Engineering an antibody Fv against the ANKRD27 VPS9 domain

The target is the VPS9 domain of human ankyrin repeat domain-containing protein 27.

Target sequence: ASEDAAFNKITRSLQDLQQKDIGVKPEFSFNIPRAKRELAQLNKCTSPQQKLVCLRKVVQLITQSPSQRVNLETMCADDLLSVLLYLLVKTEIPNWMANLSYIKNFRFSSLAKDELGYCLTSFEAAIEYIRQGSLSAKP

Starting Fv, with heavy (HC) and light (LC) chains each numbered sequentially: VH: QVQLVQSGAEVKKPGASVKVSCKASGYTSNDYVMHWVRQAPGQGLEWMGRIDPEDGKTKYAPRLQDRVTMTRDTSTSTVYMELSSLRSEDTAVYYCARLYSRSPSYWGQGTTVTVSS VL: DVVMTQSPLSLPVTLGQPASISCKSSQSLLLSNGKNVLNWFQQRPGQSPRRLIYEGSNRDSGVPDRFSGSGSGTDFTLKISRVEAEDVGVYYCMQSIELPYTFGQGTRLEIK

In silico complex, binder last:
Amino acid sequence: ASEDAAFNKITRSLQDLQQKDIGVKPEFSFNIPRAKRELAQLNKCTSPQQKLVCLRKVVQLITQSPSQRVNLETMCADDLLSVLLYLLVKTEIPNWMANLSYIKNFRFSSLAKDELGYCLTSFEAAIEYIRQGSLSAKP
Amino acid sequence: QVQLVQSGAEVKKPGASVKVSCKASGYTSNDYVMHWVRQAPGQGLEWMGRIDPEDGKTKYAPRLQDRVTMTRDTSTSTVYMELSSLRSEDTAVYYCARLYSRSPSYWGQGTTVTVSS
Amino acid sequence: DVVMTQSPLSLPVTLGQPASISCKSSQSLLLSNGKNVLNWFQQRPGQSPRRLIYEGSNRDSGVPDRFSGSGSGTDFTLKISRVEAEDVGVYYCMQSIELPYTFGQGTRLEIK
Repeated sequence: ASEDAAFNKITRSLQDLQQKDIGVKPEFSFNIPRAKRELAQLNKCTSPQQKLVCLRKVVQLITQSPSQRVNLETMCADDLLSVLLYLLVKTEIPNWMANLSYIKNFRFSSLAKDELGYCLTSFEAAIEYIRQGSLSAKP
Repeated sequence: QVQLVQSGAEVKKPGASVKVSCKASGYTSNDYVMHWVRQAPGQGLEWMGRIDPEDGKTKYAPRLQDRVTMTRDTSTSTVYMELSSLRSEDTAVYYCARLYSRSPSYWGQGTTVTVSS
Repeated sequence: DVVMTQSPLSLPVTLGQPASISCKSSQSLLLSNGKNVLNWFQQRPGQSPRRLIYEGSNRDSGVPDRFSGSGSGTDFTLKISRVEAEDVGVYYCMQSIELPYTFGQGTRLEIK
């Protein structure tokens, strides 16, 4: 609860953040609106498994090639991080820490070995990046 | 460099509405959050709200929420602020502004709205 | 709403002398990451406002280094080390930690 309140104050202070301020490449912005809408459904998921599937769908939307000229096979880990940072700031989810705790407490033992574990870890890394104050606009 | 150009001054009667435009030039502006701030004569600054032109999402000051509407036209890099049911206390200069940290701030030139009977 | 209180509201200053403006908030503006969500603006006569300081102490691009911001939490100060004629105007602090964003009442700086 207090961790969520602190995190929410940080993300609210960043609400003017723009994709270019954190290095989101233009070729990856096509699916951001859809990814944002999917992420906004997180609190409607009623089980840890449903929440993990939601996070995976967000990552899949970010990493799938749209019908544009740019191939998502060129997307590196830094590119994924930049989009996740943007989504975390711009998608208003008040209880990220509670959601992470809920997911981890029920099904942790197999997550490190599969796609769901990768998606969870990617979100955790982005959240910690924001909590540490590492996220800033370019000067 | 970036400029924010606002529509011209307006004189309105109580009960009418006013719609002020703010057009960004020198860049594609549909990815910048735009704020609206007003200043009554001889008074300080009052934040009215903001619009994210990426998805059109708005946040309004609670005092004005029932009367203010902000919209955007991404094809023209223009945002709009509409204030309805005007009263004499709405007489003010209305500014659009980009207020994001770590970037230069940009303010429009201001639009004077006068509400008189 | 977060109430922002400036003092003094009127500040006559002799050219070349320092000036100091206080801004106090009714709630802490300090984030858990150590940043303060406090901005300072200058409005010269007849002009639109201009940001001077963001995050409590960072000068905006093109702002002279005679301007400095300090403070944390609820108490903030804007200082001008040597006031120049072009510094005449009204200075506002603003918080953006929660909606609605709110400004201080303004401090009118004048040359005496």

Every structure and binding outcome here is a prediction from a modelled interface, not a measurement.

The first candidate changes HC D to E at position 31, R to N at 50 and D to W at 55, and LC V to N at 37. Originally, HC D31 bonds through its backbone to target Q18, HC R50 and D55 form salt bridges with target D16 and K36, and LC V37 touches target S13. Computed against the starting template, the candidate is flat for binding and is set aside. HC W55 covers target I32, P33, K36 and Y86, perhaps offsetting the two lost salt bridges.

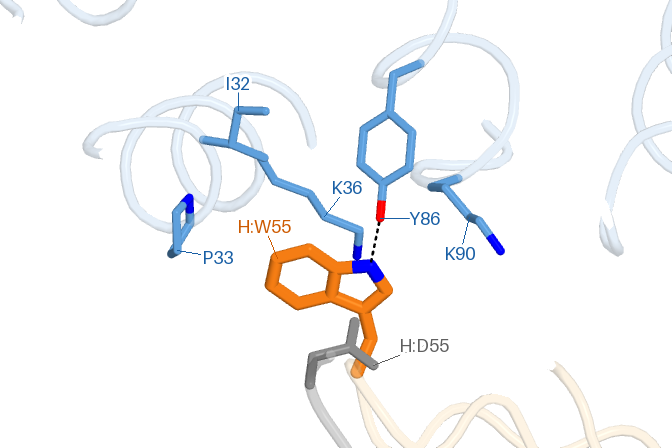
HC D to W at position 55 near target I32, K36 and Y86, with the old side chain gray, the new orange and the target blue. Throughout, dashed lines are the polar contacts of just the one model drawn; the description keeps to bonds found in a majority of the models.

The next candidate changes HC L to R at position 99, and LC N to L at 33 and K to S at 35. LC N33 rests on target I10 and G133, while the other two make only glancing contacts. Predicted affinity decreases sharply. No reliable pose emerges to explain why.

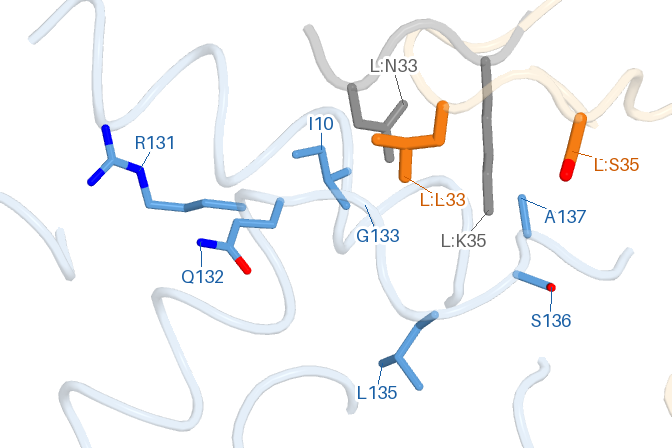
LC N to L at position 33 and K to S at 35, with target I10, G133 and S136.

Another candidate pairs HC Y to F at position 100 with LC V to Q at 37. The tyrosine lies against target D16, L17 and D21, and the valine against target S13. The pair strengthens the predicted association and becomes the template. HC F100 retains only target D16, and LC Q37 grazes target S13. Removing a hydroxyl may make the ring cheaper to bury, but the contacts do not explain the gain.

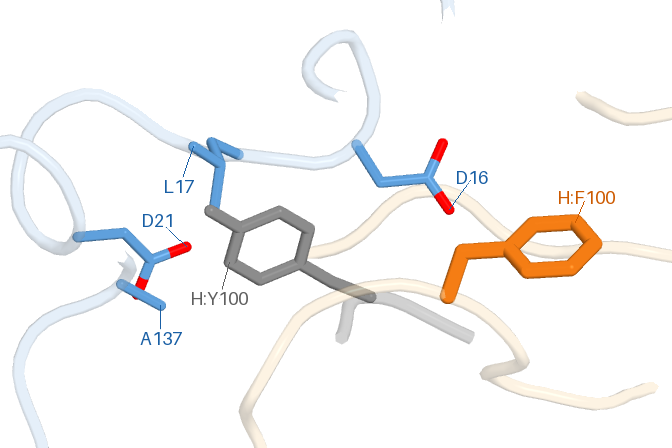
HC Y to F at position 100, with target D16, L17 and D21.

Next come HC L to R at position 99 and R to L at 102, with LC Y to R at 101. Of the old residues, only HC R102 makes steady contact, at target L135 and S136. The computed effect on binding is flat, so the template stays. In a shifted pose, HC R99 pairs with target D21 and HC L102 meets target D16 and L17. Losing the salt bridge from HC R50 to target D16 may help cancel these gains.

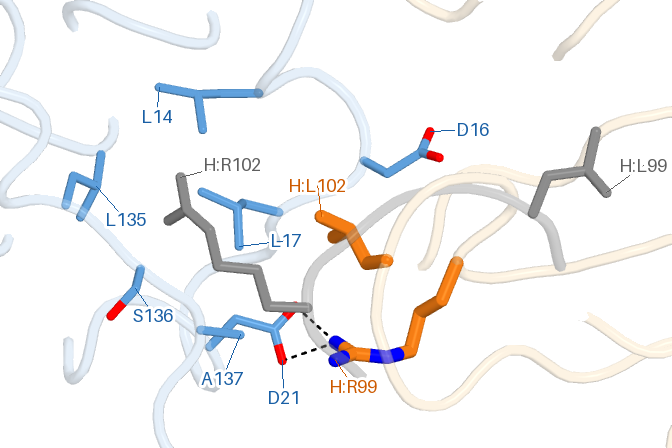
HC R to L at position 102 and L to R at 99, with target D16, L17 and D21.

The following candidate changes HC H to Y at position 35, K to N at 59, F to R at 100 and S to F at 101. HC H35 and F100 contact target D16, HC K59 engages target Q15 and E92, and HC S101 has no steady partner. Predicted affinity decreases. The pose shifts, and although HC F101 gains packing, HC N59 loses both partners and HC R100 approaches target K20. Poorer charge matching is a plausible cause.

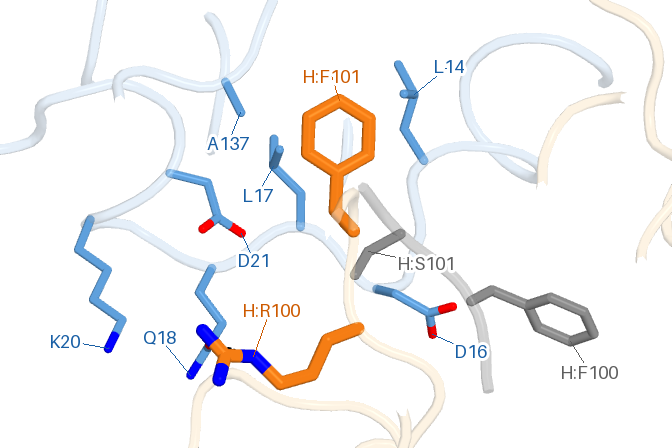
HC F to R at position 100 and S to F at 101, overlaid in the new pose with target L17, K20 and D21.

Now consider HC D to Q at positions 31 and 52, with F to K at 100. The old residues contact target Q18, K90 and D16, respectively. Relative to the template, these changes greatly weaken the predicted association. The pose moves, and HC Q31 and K100 find new partners, but HC Q52 cannot form a salt bridge with target K90. That loss, with HC H35 and R50 releasing target D16, probably outweighs the additions.

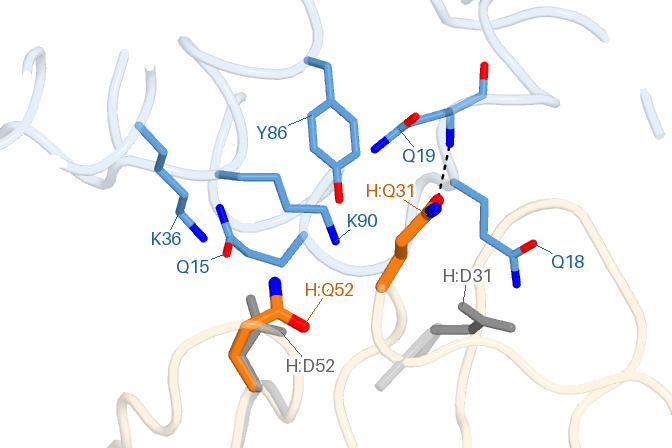
HC D to Q at positions 31 and 52, overlaid in the new pose with target Q18, Y86 and K90.

The next candidate revisits HC L to R at position 99 and LC Y to R at 101, where neither old residue makes steady contact. It computes as negative for binding. The arginines only brush target D16 and R12, and HC R50 loses its bridge to target D16. The earlier candidate that also carried HC L102 holds level, so leucine helps in this setting, perhaps by letting HC R99 reach target D21.

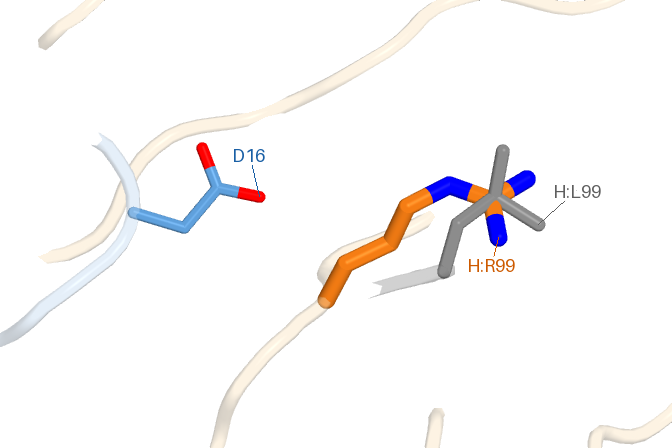
HC L to R at position 99, with target D16.

Another changes HC N to T at position 30, and LC S to L at 32 and L to E at 99. HC N30 skims target Q18, LC S32 skims target A6 and I10, and LC L99 has no lasting contact. Predicted affinity falls steeply. The pose is uncertain, and such slight original contacts offer no explanation.

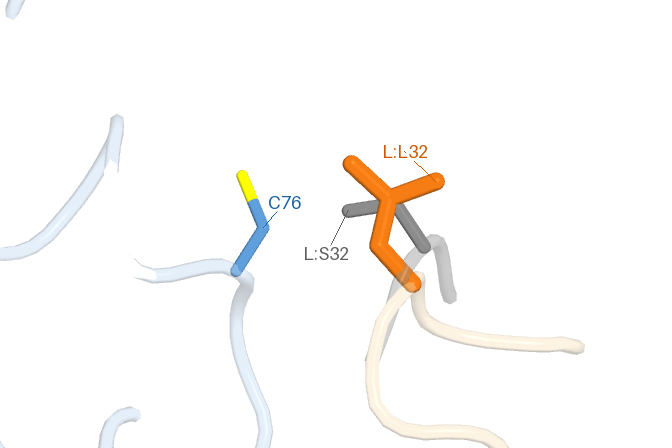
LC S to L at position 32, overlaid in the new pose with target C76.

Next are HC P to F at position 53, L to R at 99 and R to L at 102, with LC S to D at 32. HC R102 contacts target L135 and S136, while the others touch little or nothing. The set strengthens the predicted association and becomes the template. In a shifted pose, HC R99 bonds to target Q18 and bridges to target D21, despite the nearby positive charge of target K20. HC L102 lies against target D16, L17 and A137, LC D32 meets target A6, and HC F53 has no steady partner. The charge pair and leucine packing probably help, but positions 99 and 102 cannot take sole credit, since the same two changes give no gain alongside LC R101.

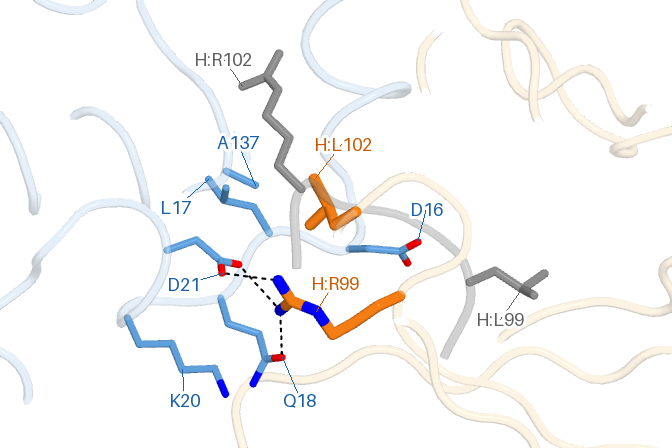
HC R to L at position 102 and L to R at 99, overlaid in the new pose with target L17, Q18 and D21.

The following candidate changes LC I to G at position 97 and Y to R at 101. The isoleucine has no steady partner, and the tyrosine grazes target R12. Computed binding is flat, and the template stays. LC R101 bonds to the backbone of target R12, a gain that may only repay the cost of stripping water from arginine.

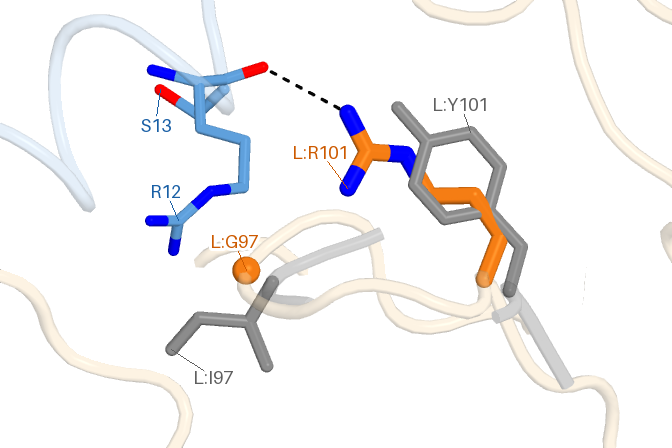
LC Y to R at position 101 and I to G at 97, with target R12 and S13.

Another changes HC D to V at position 31, E to N at 54, D to I at 55 and L to G at 102. HC D31 bonds to target Q18 and Q19, both other acids pair with target K36, and HC L102 covers target D16, L17 and A137. Predicted affinity decreases greatly. With no dependable pose, one can only infer that removing three acids and a packing side chain costs too much.

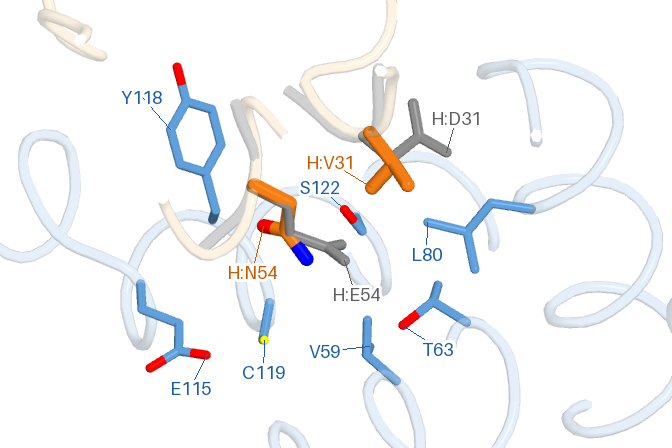
HC D to V at position 31 and E to N at 54, overlaid in the new pose with target L80, E115 and Y118.

Now take HC V to N at position 33, H to N at 35 and F to K at 100. All three old residues contact target D16. The changes weaken the modelled association. HC N33 bonds to target Q15 and D16, but HC N35 and K100 hardly reach the target. HC R99 also loses target Q18 and D21, suggesting that its loop is unsettled.

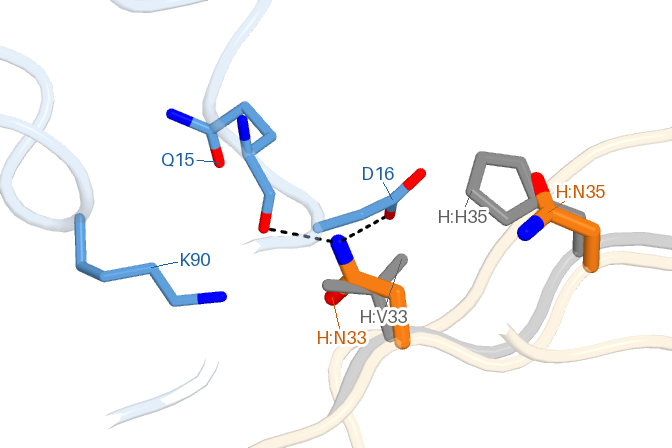
HC V to N at position 33 and H to N at 35, with target Q15, D16 and K90.

The next candidate changes HC E to V at position 54 and S to K at 101. The glutamate engages target K36 and Y86, and the serine bonds to target S13 and D16. The computed result is negative for binding. HC V54 makes no steady contact, and HC K101 keeps only the bond to target S13. Lost polar pairing at either site could be responsible.

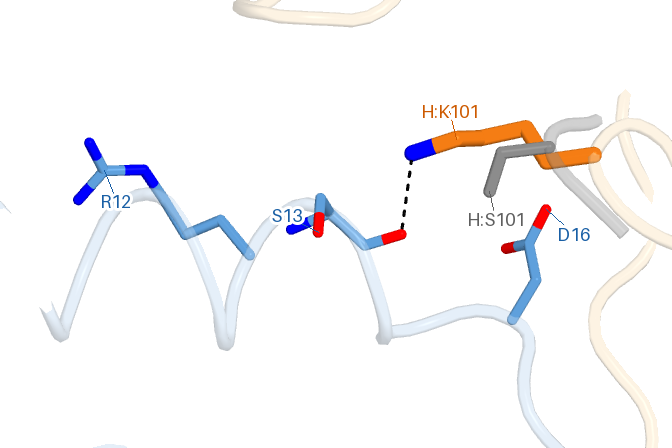
HC S to K at position 101, with target R12, S13 and D16.

Another combines HC S to K at position 29, E to F at 54 and S to R at 101 with LC L to R at 31. HC S29 brushes target Q18, HC E54 and S101 hold the partners just described, and LC L31 rests on target K9 and I10. Predicted affinity drops sharply. No trustworthy pose results, though added positive charge may suit target K9 and K36 poorly.

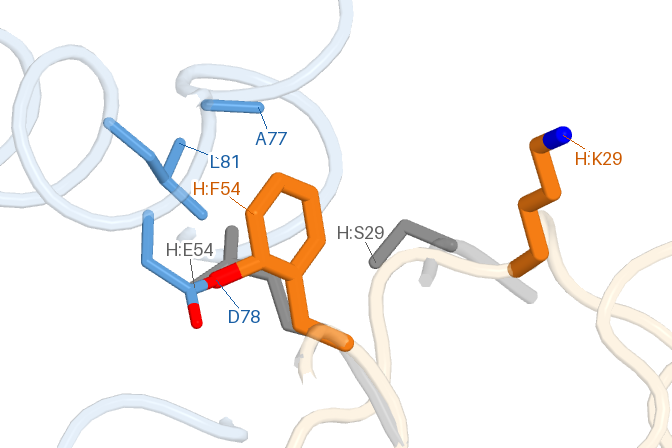
HC E to F at position 54 and S to K at 29, overlaid in the new pose with target A77, D78 and L81.

Next come HC V to I at position 33 and D to V at 55, with LC N to K at 33 and E to L at 98. HC V33 touches target D16, HC D55 pairs with target K36, LC N33 meets target I10 and G133, and LC E98 has no steady partner. The set weakens the predicted association. LC K33 trades target I10 for Q132, and salt bridges from HC positions 52 and 55 disappear. New packing by HC V55 and LC L98 apparently cannot compensate.

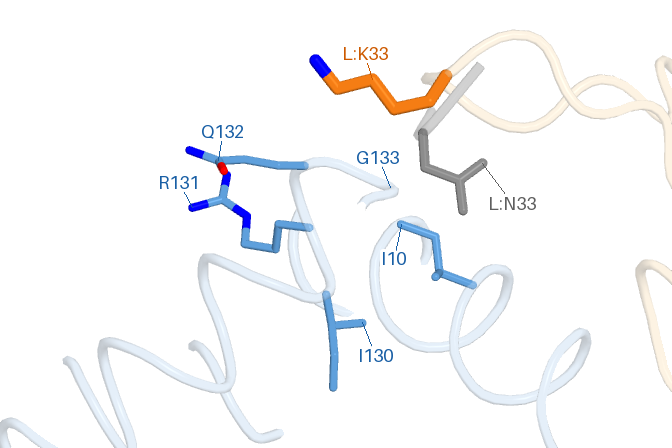
LC N to K at position 33, with target I10, Q132 and G133.

The following candidate changes HC S to Y at position 29, D to V at 31 and E to N at 54. The serine skims target Q18, the aspartate bonds to target Q18 and Q19, and the glutamate holds target K36 and Y86. It computes as strongly negative for binding, with no reliable pose. HC D55 and L102 remain this time, which casts suspicion on the changes at 31 and 54 without separating them.

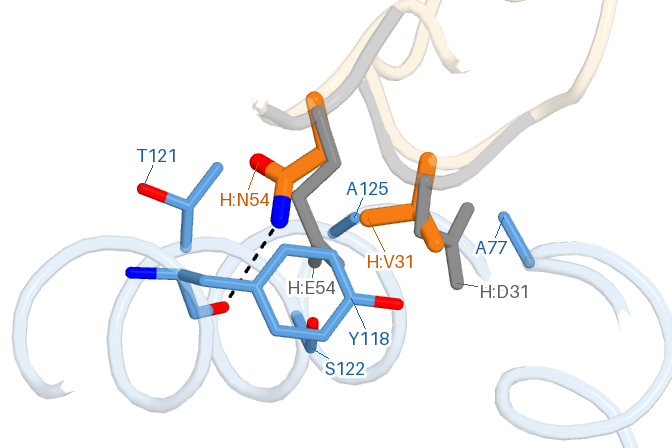
HC D to V at position 31 and E to N at 54, overlaid in the new pose with target A77, Y118 and S122.

Another changes HC R to Y at position 50 and P to D at 104, with LC N to K at 58. Only HC R50 reaches the target, lightly, at Q15. Predicted affinity increases slightly, and this becomes the template. The new side chains add no direct contacts, but hydrogen bonds appear from HC E54, K57 and R99 to target Q19, Q15 and D16, respectively, while HC R99 releases target Q18. The small benefit may therefore be indirect.

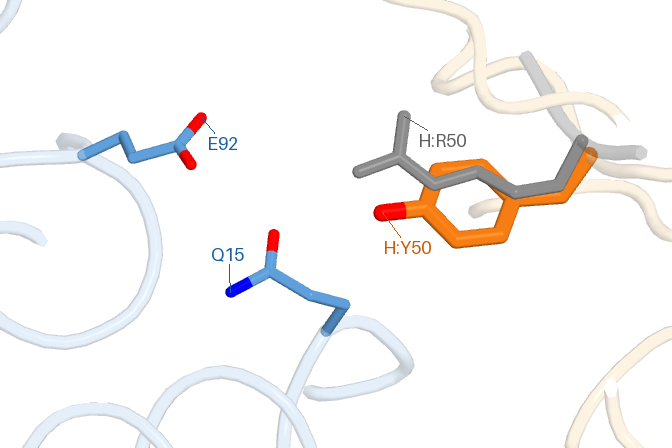
HC R to Y at position 50, with target Q15 and E92.

Now consider HC D to W at position 55 and F to Y at 100, with LC N to V at 33. HC D55 pairs with target K36, the HC F100 backbone bonds to target D16, and LC N33 touches target I10 and G133. The changes weaken the predicted association. HC W55 packs broadly and bonds to target Y86, the HC Y100 backbone switches to target K20, and LC V33 adds target Q132. This extra contact seemingly fails to repay the lost salt bridge and the broken bonds from HC E54 to target Q19 and Y86.

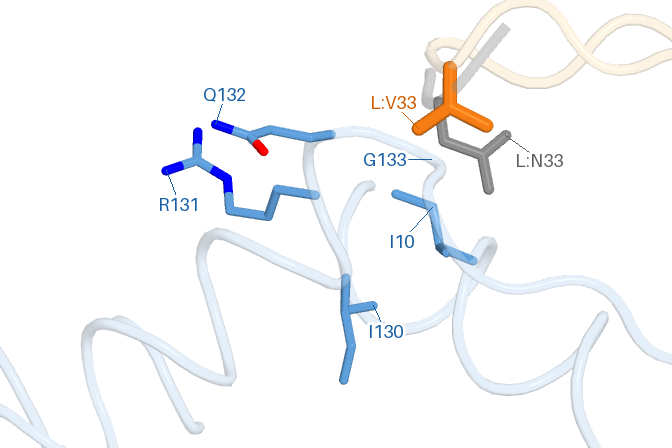
LC N to V at position 33, with target I10, Q132 and G133.

The best design is therefore the template carrying HC Y50, F53, R99, F100, L102 and D104 with LC D32, Q37 and K58. It is predicted to bind far better than the start, and its interface is modelled with confidence.

Final sequence: VH: QVQLVQSGAEVKKPGASVKVSCKASGYTSNDYVMHWVRQAPGQGLEWMGYIDFEDGKTKYAPRLQDRVTMTRDTSTSTVYMELSSLRSEDTAVYYCARRFSLSDSYWGQGTTVTVSS VL: DVVMTQSPLSLPVTLGQPASISCKSSQSLLLDNGKNQLNWFQQRPGQSPRRLIYEGSKRDSGVPDRFSGSGSGTDFTLKISRVEAEDVGVYYCMQSIELPYTFGQGTRLEIK

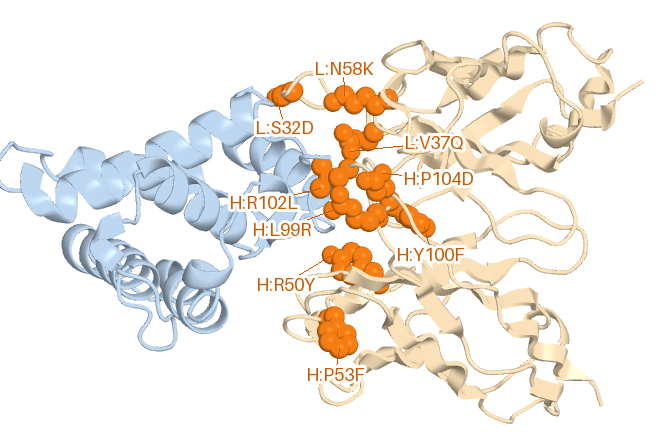
The final complex, with the target pale blue, the binder pale orange and side chains that differ from the start as orange spheres.

The predictions favor acids at HC 52, 54 and 55 facing target K90 and K36, aspartate at HC 31 for target Q18 and Q19, and lysine at HC 59 for target E92. They favor surrounding target D16 with hydrogen bonds from HC H35, HC S101 and the HC F100 backbone. Nearby, arginine at HC 99 pairs with target D21 when accompanied by leucine at HC 102, which covers target L14 and L17. LC L31, D32 and N33 supply modestly sized side chains against the target helix bearing A6, K9 and I10.

Because the changes come in groups, the cautions are inferences. The predictions disfavor removing the HC acids, placing positive side chains at HC 100 or 101, and trading salt bridges for hydrophobic bulk, even when that bulk touches more of the target.